# Side-chain replacements in a minibinder against a Sorangiineae FHA domain

The site on this FHA domain-containing protein, from unclassified Sorangiineae, posed a mixed chemical problem. Its strands placed valines and an isoleucine beside charged residues, while its loops presented arginines, small polar side chains and exposed backbone. A binder had to cover the nonpolar surface while providing partners for the polar groups around it.

Target sequence: MTASSSTHVAVTLSVYRRERLVKTVTLRDPVLRIGTDPRSQLSIDDTTASRTHAVVEVREDGPTLIDLGTNSGTWVNGARVNRCRLRVGDEIRIGTTHIHVERIEAAAN

Starting binder, a helical minibinder of 72 residues: QSIFEEIIEELEREEDEDEGENPSSFAEPIRYLKELVRALASSDFEGAYREIIRERLEELREERREARRRAQ

Modelled complex:
């Protein structure tokens, strides 16, 4: 009989450049860095983006996207945001890179 | 840990060093980052943000140096 393990929220993101899928990642960190810095939990190859561009803060009620004061900005579903709750199906745009929120789910250990 | 306090102090020093710059082109990004850091320092996730904010500050410094070089 399998007992319920502790759960953490996992976020699955797909990265696109000019409508081509570059990668899909599933991330389980409570704070996810997005940017061109290779240490980012979601690194993107986009010269118009900042090295440390945005974070996704994952709380029990879901992920929130927070722009880190960038010149080029962060966009969700066509609107520029400073902070935005994310839902499955949302499209994030940073520079020429599009990031689709594929899944938000409890992750079993 | 007072890393966010150090970051805010650094941002305030960067504002002082920018006195000869165009205030509207630099004041807004600096002010935004200071307000963001203050909000994050009061959050449950303060420790998780420390390195991220430090690295963003370094990037902002580079952006300001490049802007100063172009404005000369």
């Amino acid at each position: 009989m399998t007992a319920s393990s502790s759960t953490h929220v996992a976020v699955t993101l797909s990265v696109y450049r000019r409508e081509r899928l570059v990668k899909t990642v599933t991330l389980r960190d409570p704070v996810l860095r997005i940017g061109t810095d290779p240490r980012s939990q979601l690194s993107i190859d986009d010269t118009t983006a900042s090295r440390t561009h945005a974070v996704v803060e994952v709380r029990e009620d879901g992920p929130t996207l927070i722009d880190l004061g960038t010149n080029s900005g962060t966009w969700v579903n066509g609107a520029r945001v400073n902070r935005c709750r994310l839902r499955v199906g949302d499209e994030i745009r940073i520079g020429t890179t599009h990031i689709h929120v594929e899944r938000i789910e409890a992750a079993a250990n | 840990q007072s890393i966010f306090e150090e970051i805010i102090e650094e941002l305030e020093r960067e504002e002082d060093e920018d006195e000869g710059e165009n205030p509207s082109s630099f004041a807004e990004p600096i002010r935004y980052l200071k307000e963001l850091v203050r909000a994050l320092a009061s959050s449950d996730f303060e420790g998780a943000y420390r390195e991220i904010i430090r690295e963003r500050l370094e990037e902002l410094r580079e952006e300001r140096r490049e802007a100063r070089r172009r404005a000369q």

All structures and binding effects here were computed, and would need confirmation by experiment. Each design was compared with the baseline, the best design up to that point.

## Y to W at position 49

The change from Y to W at position 49, in the binder's third helix, was predicted to help binding. The tyrosine had rested against the target's V31, V55 and E57 and hydrogen-bonded to E57. Tryptophan kept these contacts and also reached I66 and L68, so its larger ring probably covered more nonpolar surface while still supplying a donor. W49 entered the baseline.

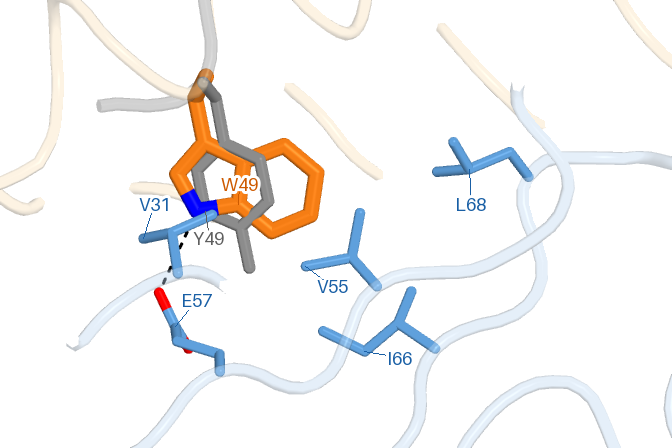
Y to W at binder position 49 near target V31, V55, E57, I66 and L68, with the old side chain gray, the new one orange and target residues blue. Only one of the repeated predictions is pictured each time, with dashes for its possible hydrogen bonds; the text follows the consensus of the predictions, so the two can differ.

## E to K at position 59

E to K at position 59, placed in the baseline, appeared strongly unfavorable to predicted binding. The glutamate, further along helix 3, had lain against the target's S50 and R51 and hydrogen-bonded to the backbone of R51 and T52. Lysine made no lasting contact. It cannot accept hydrogen bonds from backbone NH groups, and R51 probably repelled its charge.

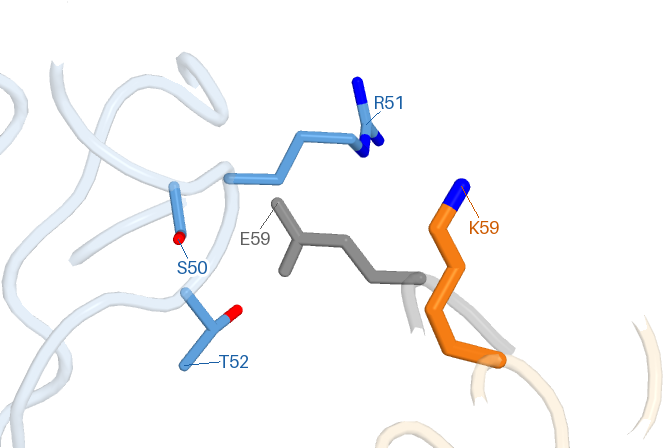
E to K at binder position 59, with target S50, R51 and T52.

## E to D at position 59

Change: E to D at position 59. Predicted verdict: neutral for binding. Aspartate gave up the target's S50 and the R51 backbone, but formed a salt bridge with R51 and bonded to both the backbone and side chain of T52. The binder's E62 lost its own bridge to R51. A shorter carboxylate apparently served about as well, and E59 stayed.

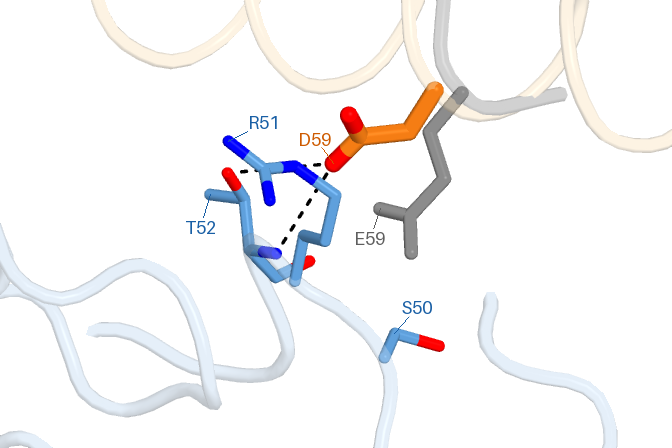
E to D at binder position 59, with target S50, R51 and T52.

## R to E at position 56

Replacing R with E at position 56 seemed to hurt modelled binding severely. This helix 3 arginine had contacted the target's T52, L68 and T70 and hydrogen-bonded to the backbone of L68 and G69. The variant could not be placed reliably on the target, leaving no new contacts to interpret. Plausibly, the loop's carbonyls needed a donor, which glutamate is not.

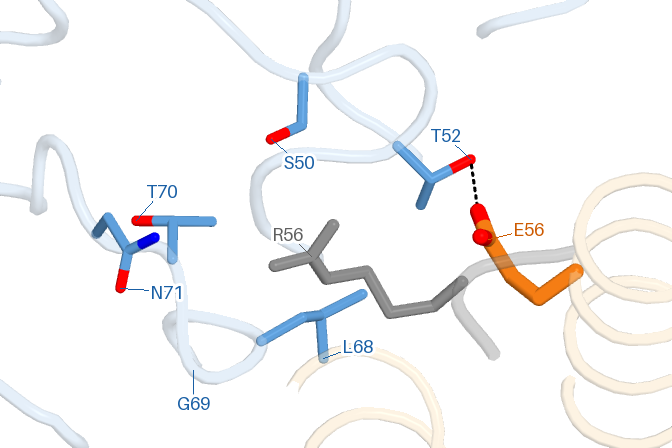
R to E at binder position 56, with target S50, T52, L68, G69, T70 and N71.

## L to R at position 40

L to R at position 40, in helix 2, appeared inconsequential for predicted binding. Leucine had only grazed the target's E57. Arginine formed a salt bridge with it but also approached the target's R59, so attraction and repulsion may have cancelled. The baseline kept L40.

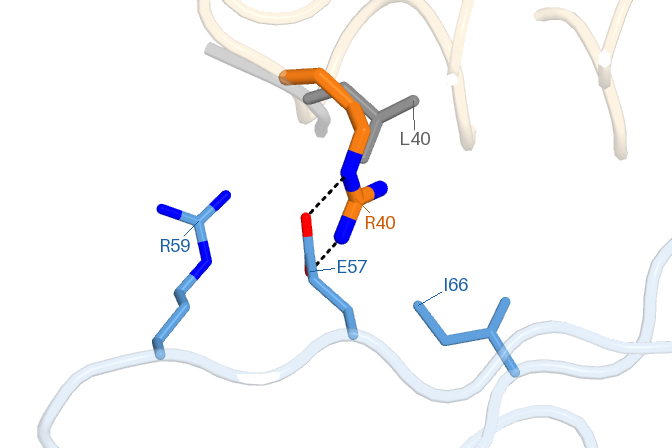
L to R at binder position 40, with target E57, R59 and I66.

## L to G at position 40 and E to D at position 55

Changes: L to G at position 40 and E to D at position 55. Computed verdict: neutral for binding. Glycine removed the faint contact with the target's E57. In helix 3, D55 bridged to the target's R33 as well as R39 and remained near the like-charged D37. Elsewhere, the binder's E28 gained a salt bridge to R83, while its Y32 lost the target's D67 and L68. These gains and losses may have balanced, and neither replacement was kept.

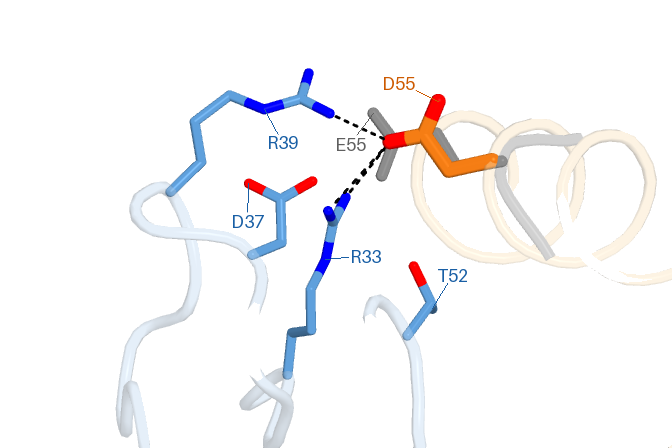
E to D at binder position 55, with target R33, D37, R39 and T52.

## S to Y at position 42

The change from S to Y at position 42 seemed to do nothing for predicted binding. In the loop between helices 2 and 3, neither side chain held a contact with the target, so the ring apparently found nothing to cover. S42 remained.

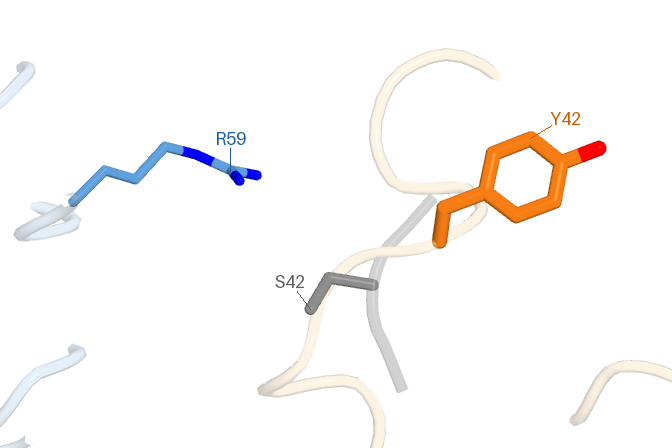
S to Y at binder position 42, with target R59.

## R to N at position 56 and E to R at position 62

R to N at position 56, together with E to R at position 62, was computed to be highly unfavorable to binding. Asparagine merely brushed the target's T52 and L68, without arginine's backbone hydrogen bonds. R62 lost the salt bridge that glutamate had made with the target's R51, and the binder's E59 slipped from S50 and the R51 backbone. Either replacement could have contributed.

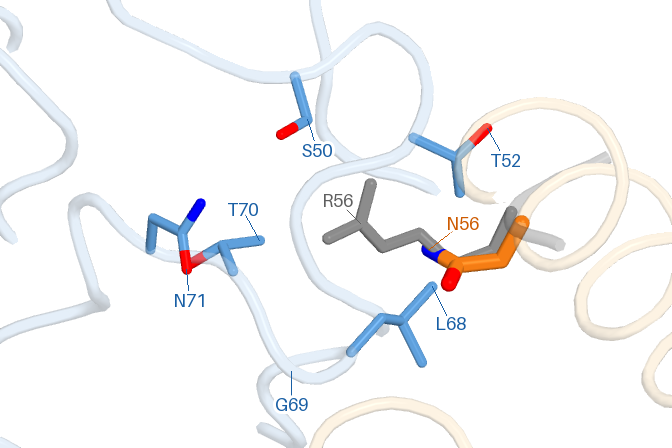
R to N at binder position 56, with target S50, T52, L68, G69, T70 and N71.

## W to F at position 49

Change: W to F at position 49. Predicted verdict: destabilizing for binding. Phenylalanine still met the target's V31, V55, E57 and I66, but lost L68 and the hydrogen bond to E57. Tyrosine had made that bond and had also trailed tryptophan, suggesting that an aromatic ring did best with both reach and a donor.

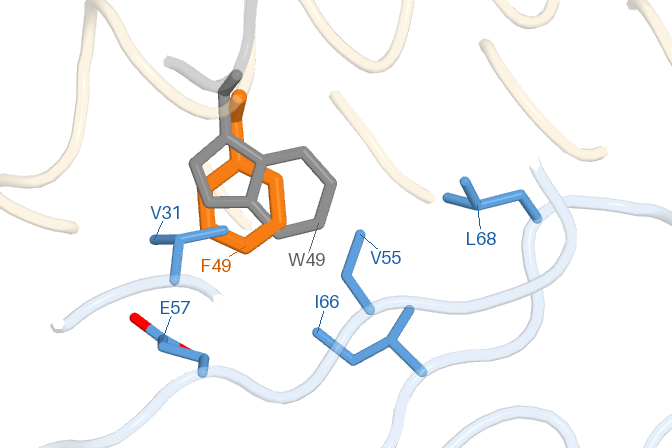
W to F at binder position 49, with target V31, V55, E57, I66 and L68.

## R to M at position 56

Replacing R with M at position 56 was predicted to hurt binding badly. Methionine retained only the contact with the target's L68, and the binder's Y32 lost contacts with D67 and N82. A long, flexible chain without a donor was apparently a poor substitute for arginine.

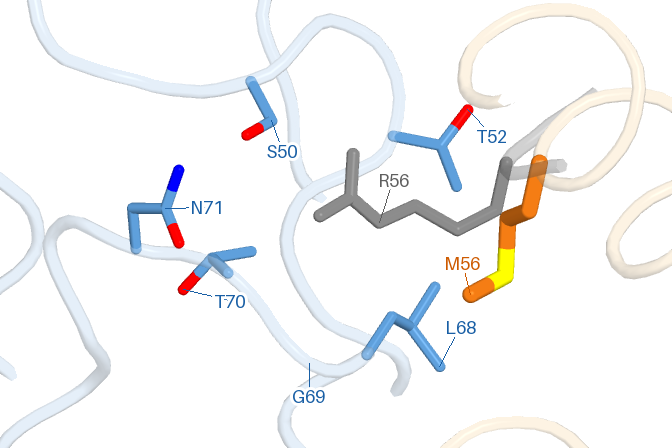
R to M at binder position 56, with target S50, T52, L68, G69, T70 and N71.

## R to Q at position 56

R to Q at position 56 appeared unfavorable to modelled binding. Glutamine also touched only the target's L68, and although its amide can donate hydrogen bonds, it made none to the loop backbone. The penalty was smaller than with methionine, a difference that the contacts at this position did not explain.

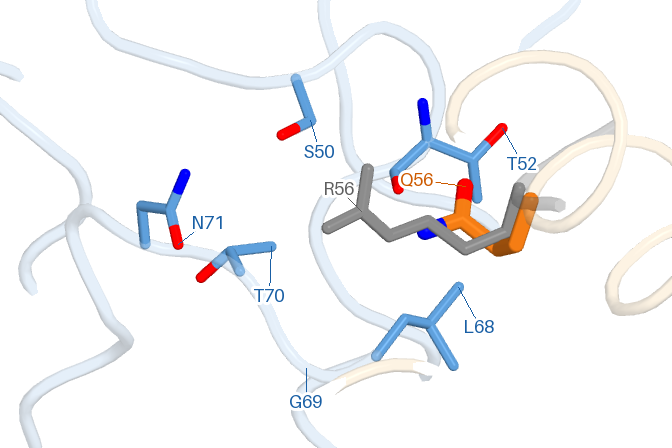
R to Q at binder position 56, with target S50, T52, L68, G69, T70 and N71.

## R to L at position 56

Change: R to L at position 56. Computed verdict: strongly destabilizing for binding. Leucine sat against the target's T52 and L68 but could not bond to the backbone, and the binder's Y32 again lost contacts with D67 and N82. Every replacement modelled with contacts here lacked the L68 and G69 hydrogen bonds, pointing to those bonds as arginine's main contribution. R56 stayed.

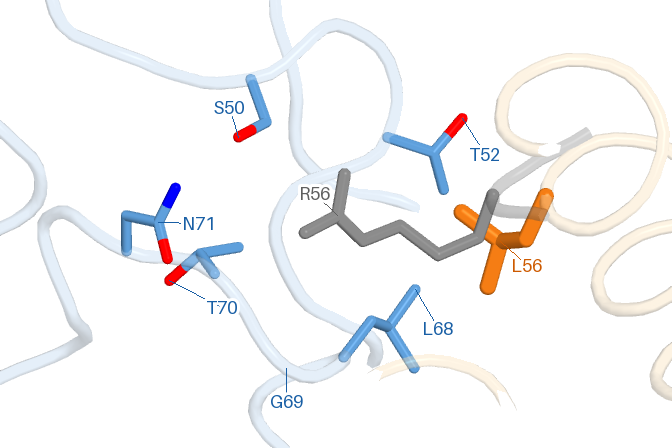
R to L at binder position 56, with target S50, T52, L68, G69, T70 and N71.

## P to Q at position 29 and F to E at position 45

P to Q at position 29, combined with F to E at position 45, was predicted to help binding. In helix 2, proline had scarcely reached the target's G69, whereas glutamine hydrogen-bonded to the G69 backbone and to N71. In the binder's loop, E45 kept phenylalanine's contacts with the target's P30 and V31 but not E57. The binder's I52 gained L68, and W49 lost V31. The new hydrogen bonds offered a plausible explanation, but neither replacement was tested alone. Both entered the baseline.

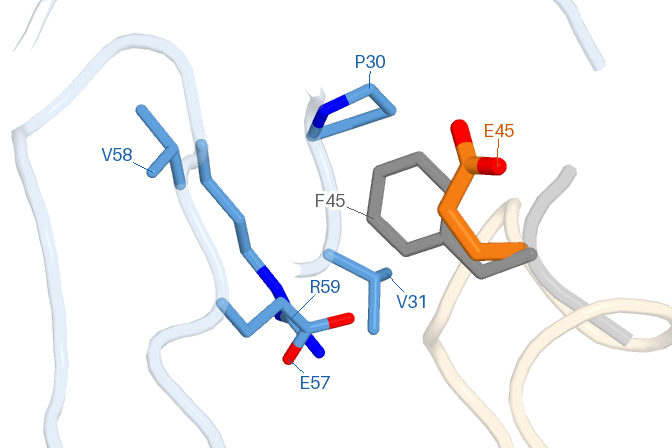
F to E at binder position 45, with target P30, V31, E57, V58 and R59.

## D to P at position 44

D to P at position 44, placed in the new baseline, seemed inconsequential for predicted binding. The loop aspartate had no persistent partner on the target, and proline only skimmed the target's R59. Any stiffening of the loop brought no evident benefit, and D44 remained.

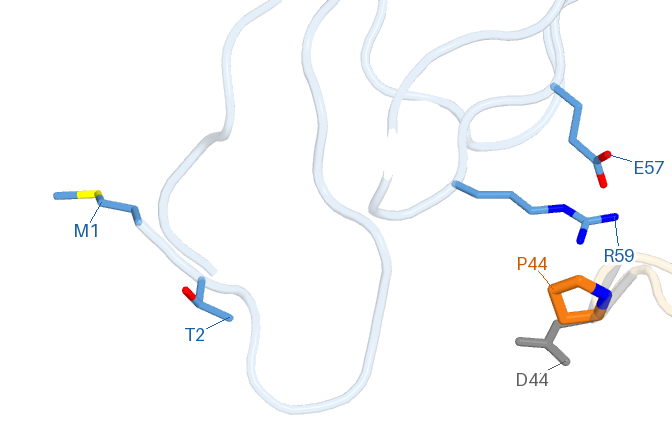
D to P at binder position 44, with target M1, T2, E57 and R59.

## D to I at position 44 and E to W at position 59

Changes: D to I at position 44 and E to W at position 59. Predicted verdict: strongly destabilizing for binding. Position 44 still held no target contact. Tryptophan leaned on the target's R51 but lost glutamate's backbone hydrogen bonds. The binder's R56 also lost its packing against T52 and L68, and E62 its bridge to R51. Given the lysine result, removal of the carboxylate at 59 was the likelier cause, though it was not isolated here.

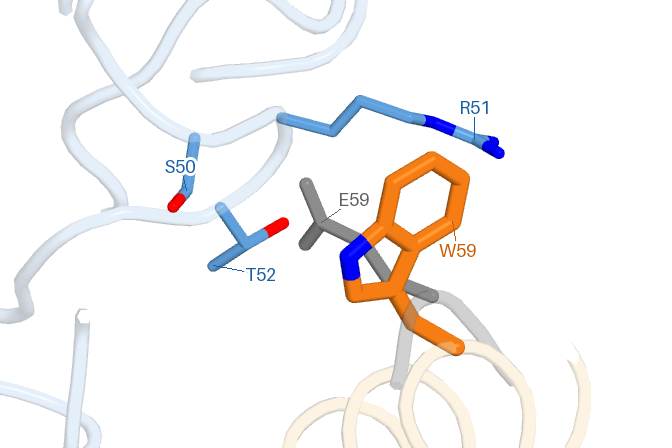
E to W at binder position 59, with target S50, R51 and T52.

## S to R at position 25

The change from S to R at position 25, in helix 2, seemed to leave computed binding unchanged. Serine had made no stable contact, and arginine reached the target's N71 only marginally, probably too little to matter. The binder's W49 and I52 lost contact with L68 without an evident cost. S25 stayed.

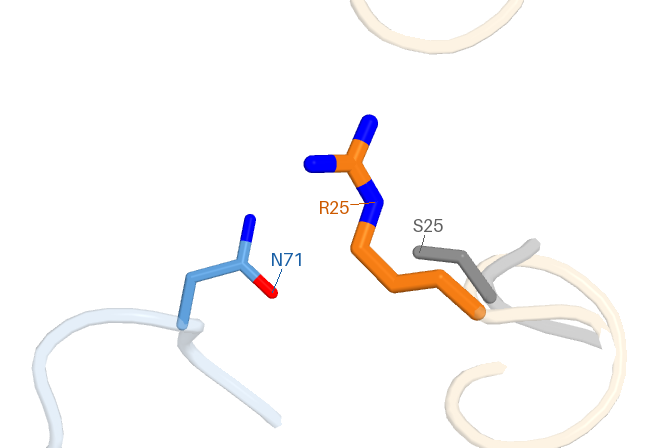
S to R at binder position 25, with target N71.

## D to P at position 44 and E to D at position 55

D to P at position 44, paired with E to D at position 55, appeared inconsequential for modelled binding. Proline again just brushed the target's R59. In this baseline, E55 had bridged to the target's R33 while lying near D37. Aspartate added R39 and avoided D37, but the binder's I52 lost L68, perhaps offsetting the better charge pairing. The pair was not adopted.

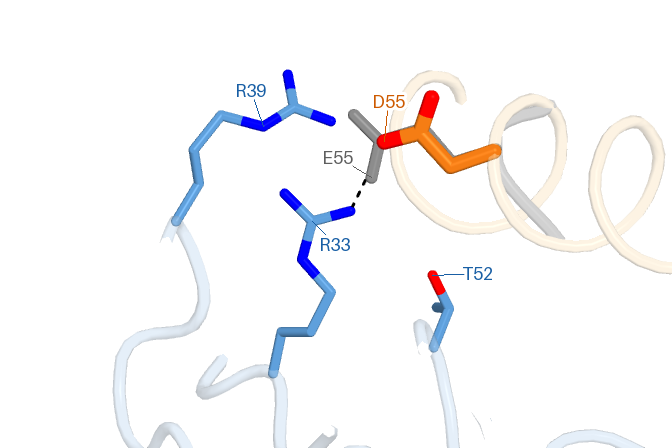
E to D at binder position 55, with target R33, R39 and T52.

## I to P at position 3 and S to T at position 43

Changes: I to P at position 3 and S to T at position 43. Computed verdict: neutral for binding. Position 3, in helix 1, engaged the target with neither side chain. In the loop, threonine preserved serine's hydrogen bond to the target's E57, as expected of another hydroxyl group. Neither replacement was carried forward.

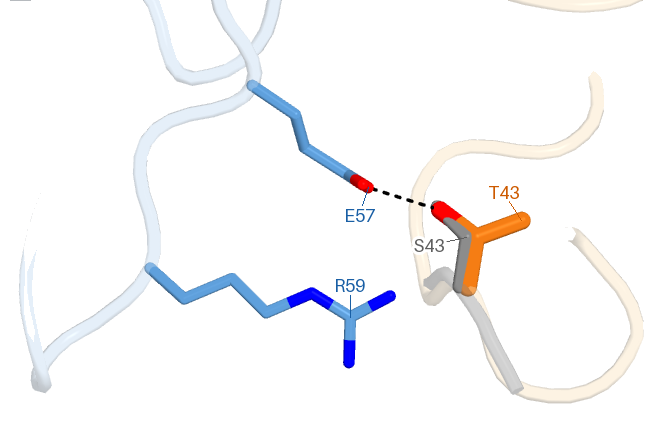
S to T at binder position 43, with target E57 and R59.

## E to D at position 55

On its own, the change from E to D at position 55 seemed to do nothing for predicted binding. Aspartate again bridged to the target's R33 and R39 and cleared D37, while the binder's I52 lost L68. Either acid apparently suited this spot, and the baseline kept E55.

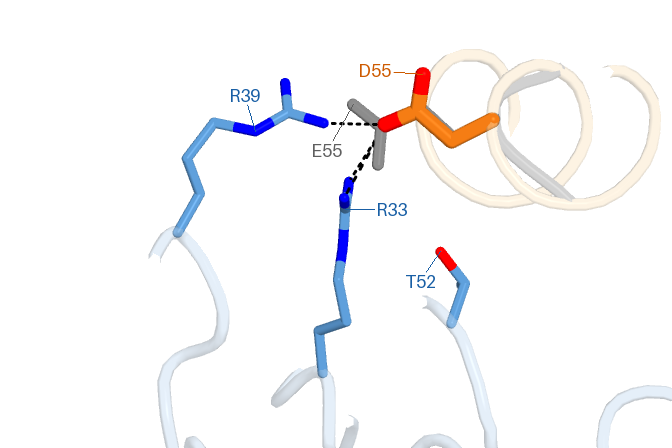
E to D at binder position 55, with target R33, R39 and T52.

## What the target wants from a binder

The best design overall carried Q29, E45 and W49. It was predicted to bind far better than the starting design, with a confidently modelled interface.

Its sequence: QSIFEEIIEELEREEDEDEGENPSSFAEQIRYLKELVRALASSDEEGAWREIIRERLEELREERREARRRAQ

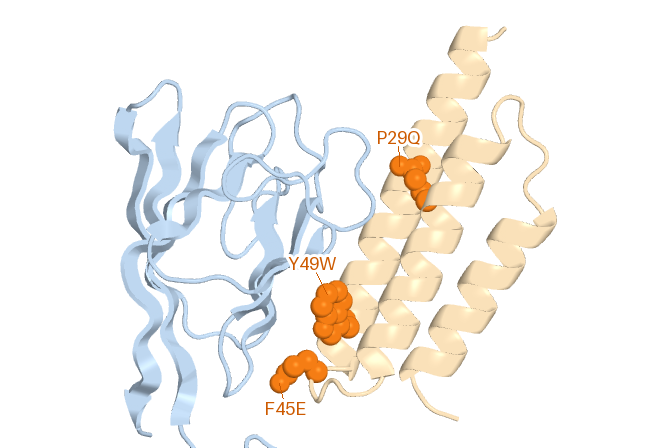
The whole final complex, with the target pale blue, the binder pale orange and side chains that differ from the start as orange spheres.

The predictions favored three anchors on the binder's helix 3. Position 49 did best as tryptophan, covering the target's V55, I66 and L68 while bonding to E57. Position 56 called for arginine, bonded to the backbone of the target's L68 and G69. Position 59 suited either acid, facing the target's R51 and T52.

Around them, the binder's Y32, L36, A48 and I52 supplied packing, and E55 and E62 paired with target arginines, although only position 55 among these was varied alone. Q29, bonded to the target's G69 and N71, was favored jointly with E45. Replacements at binder positions 3, 25, 40, 42 and 43, and proline at 44, made little predicted difference.

The predictions argued against a smaller ring at 49, a positive charge or probably a bulky aromatic at 59, and every tested substitute for R56. Extra salt bridges at the edge of the site brought no computed gain, whereas designs that lost the hydrogen bonds from 56 or 59 to the target's loop backbone consistently fared worse.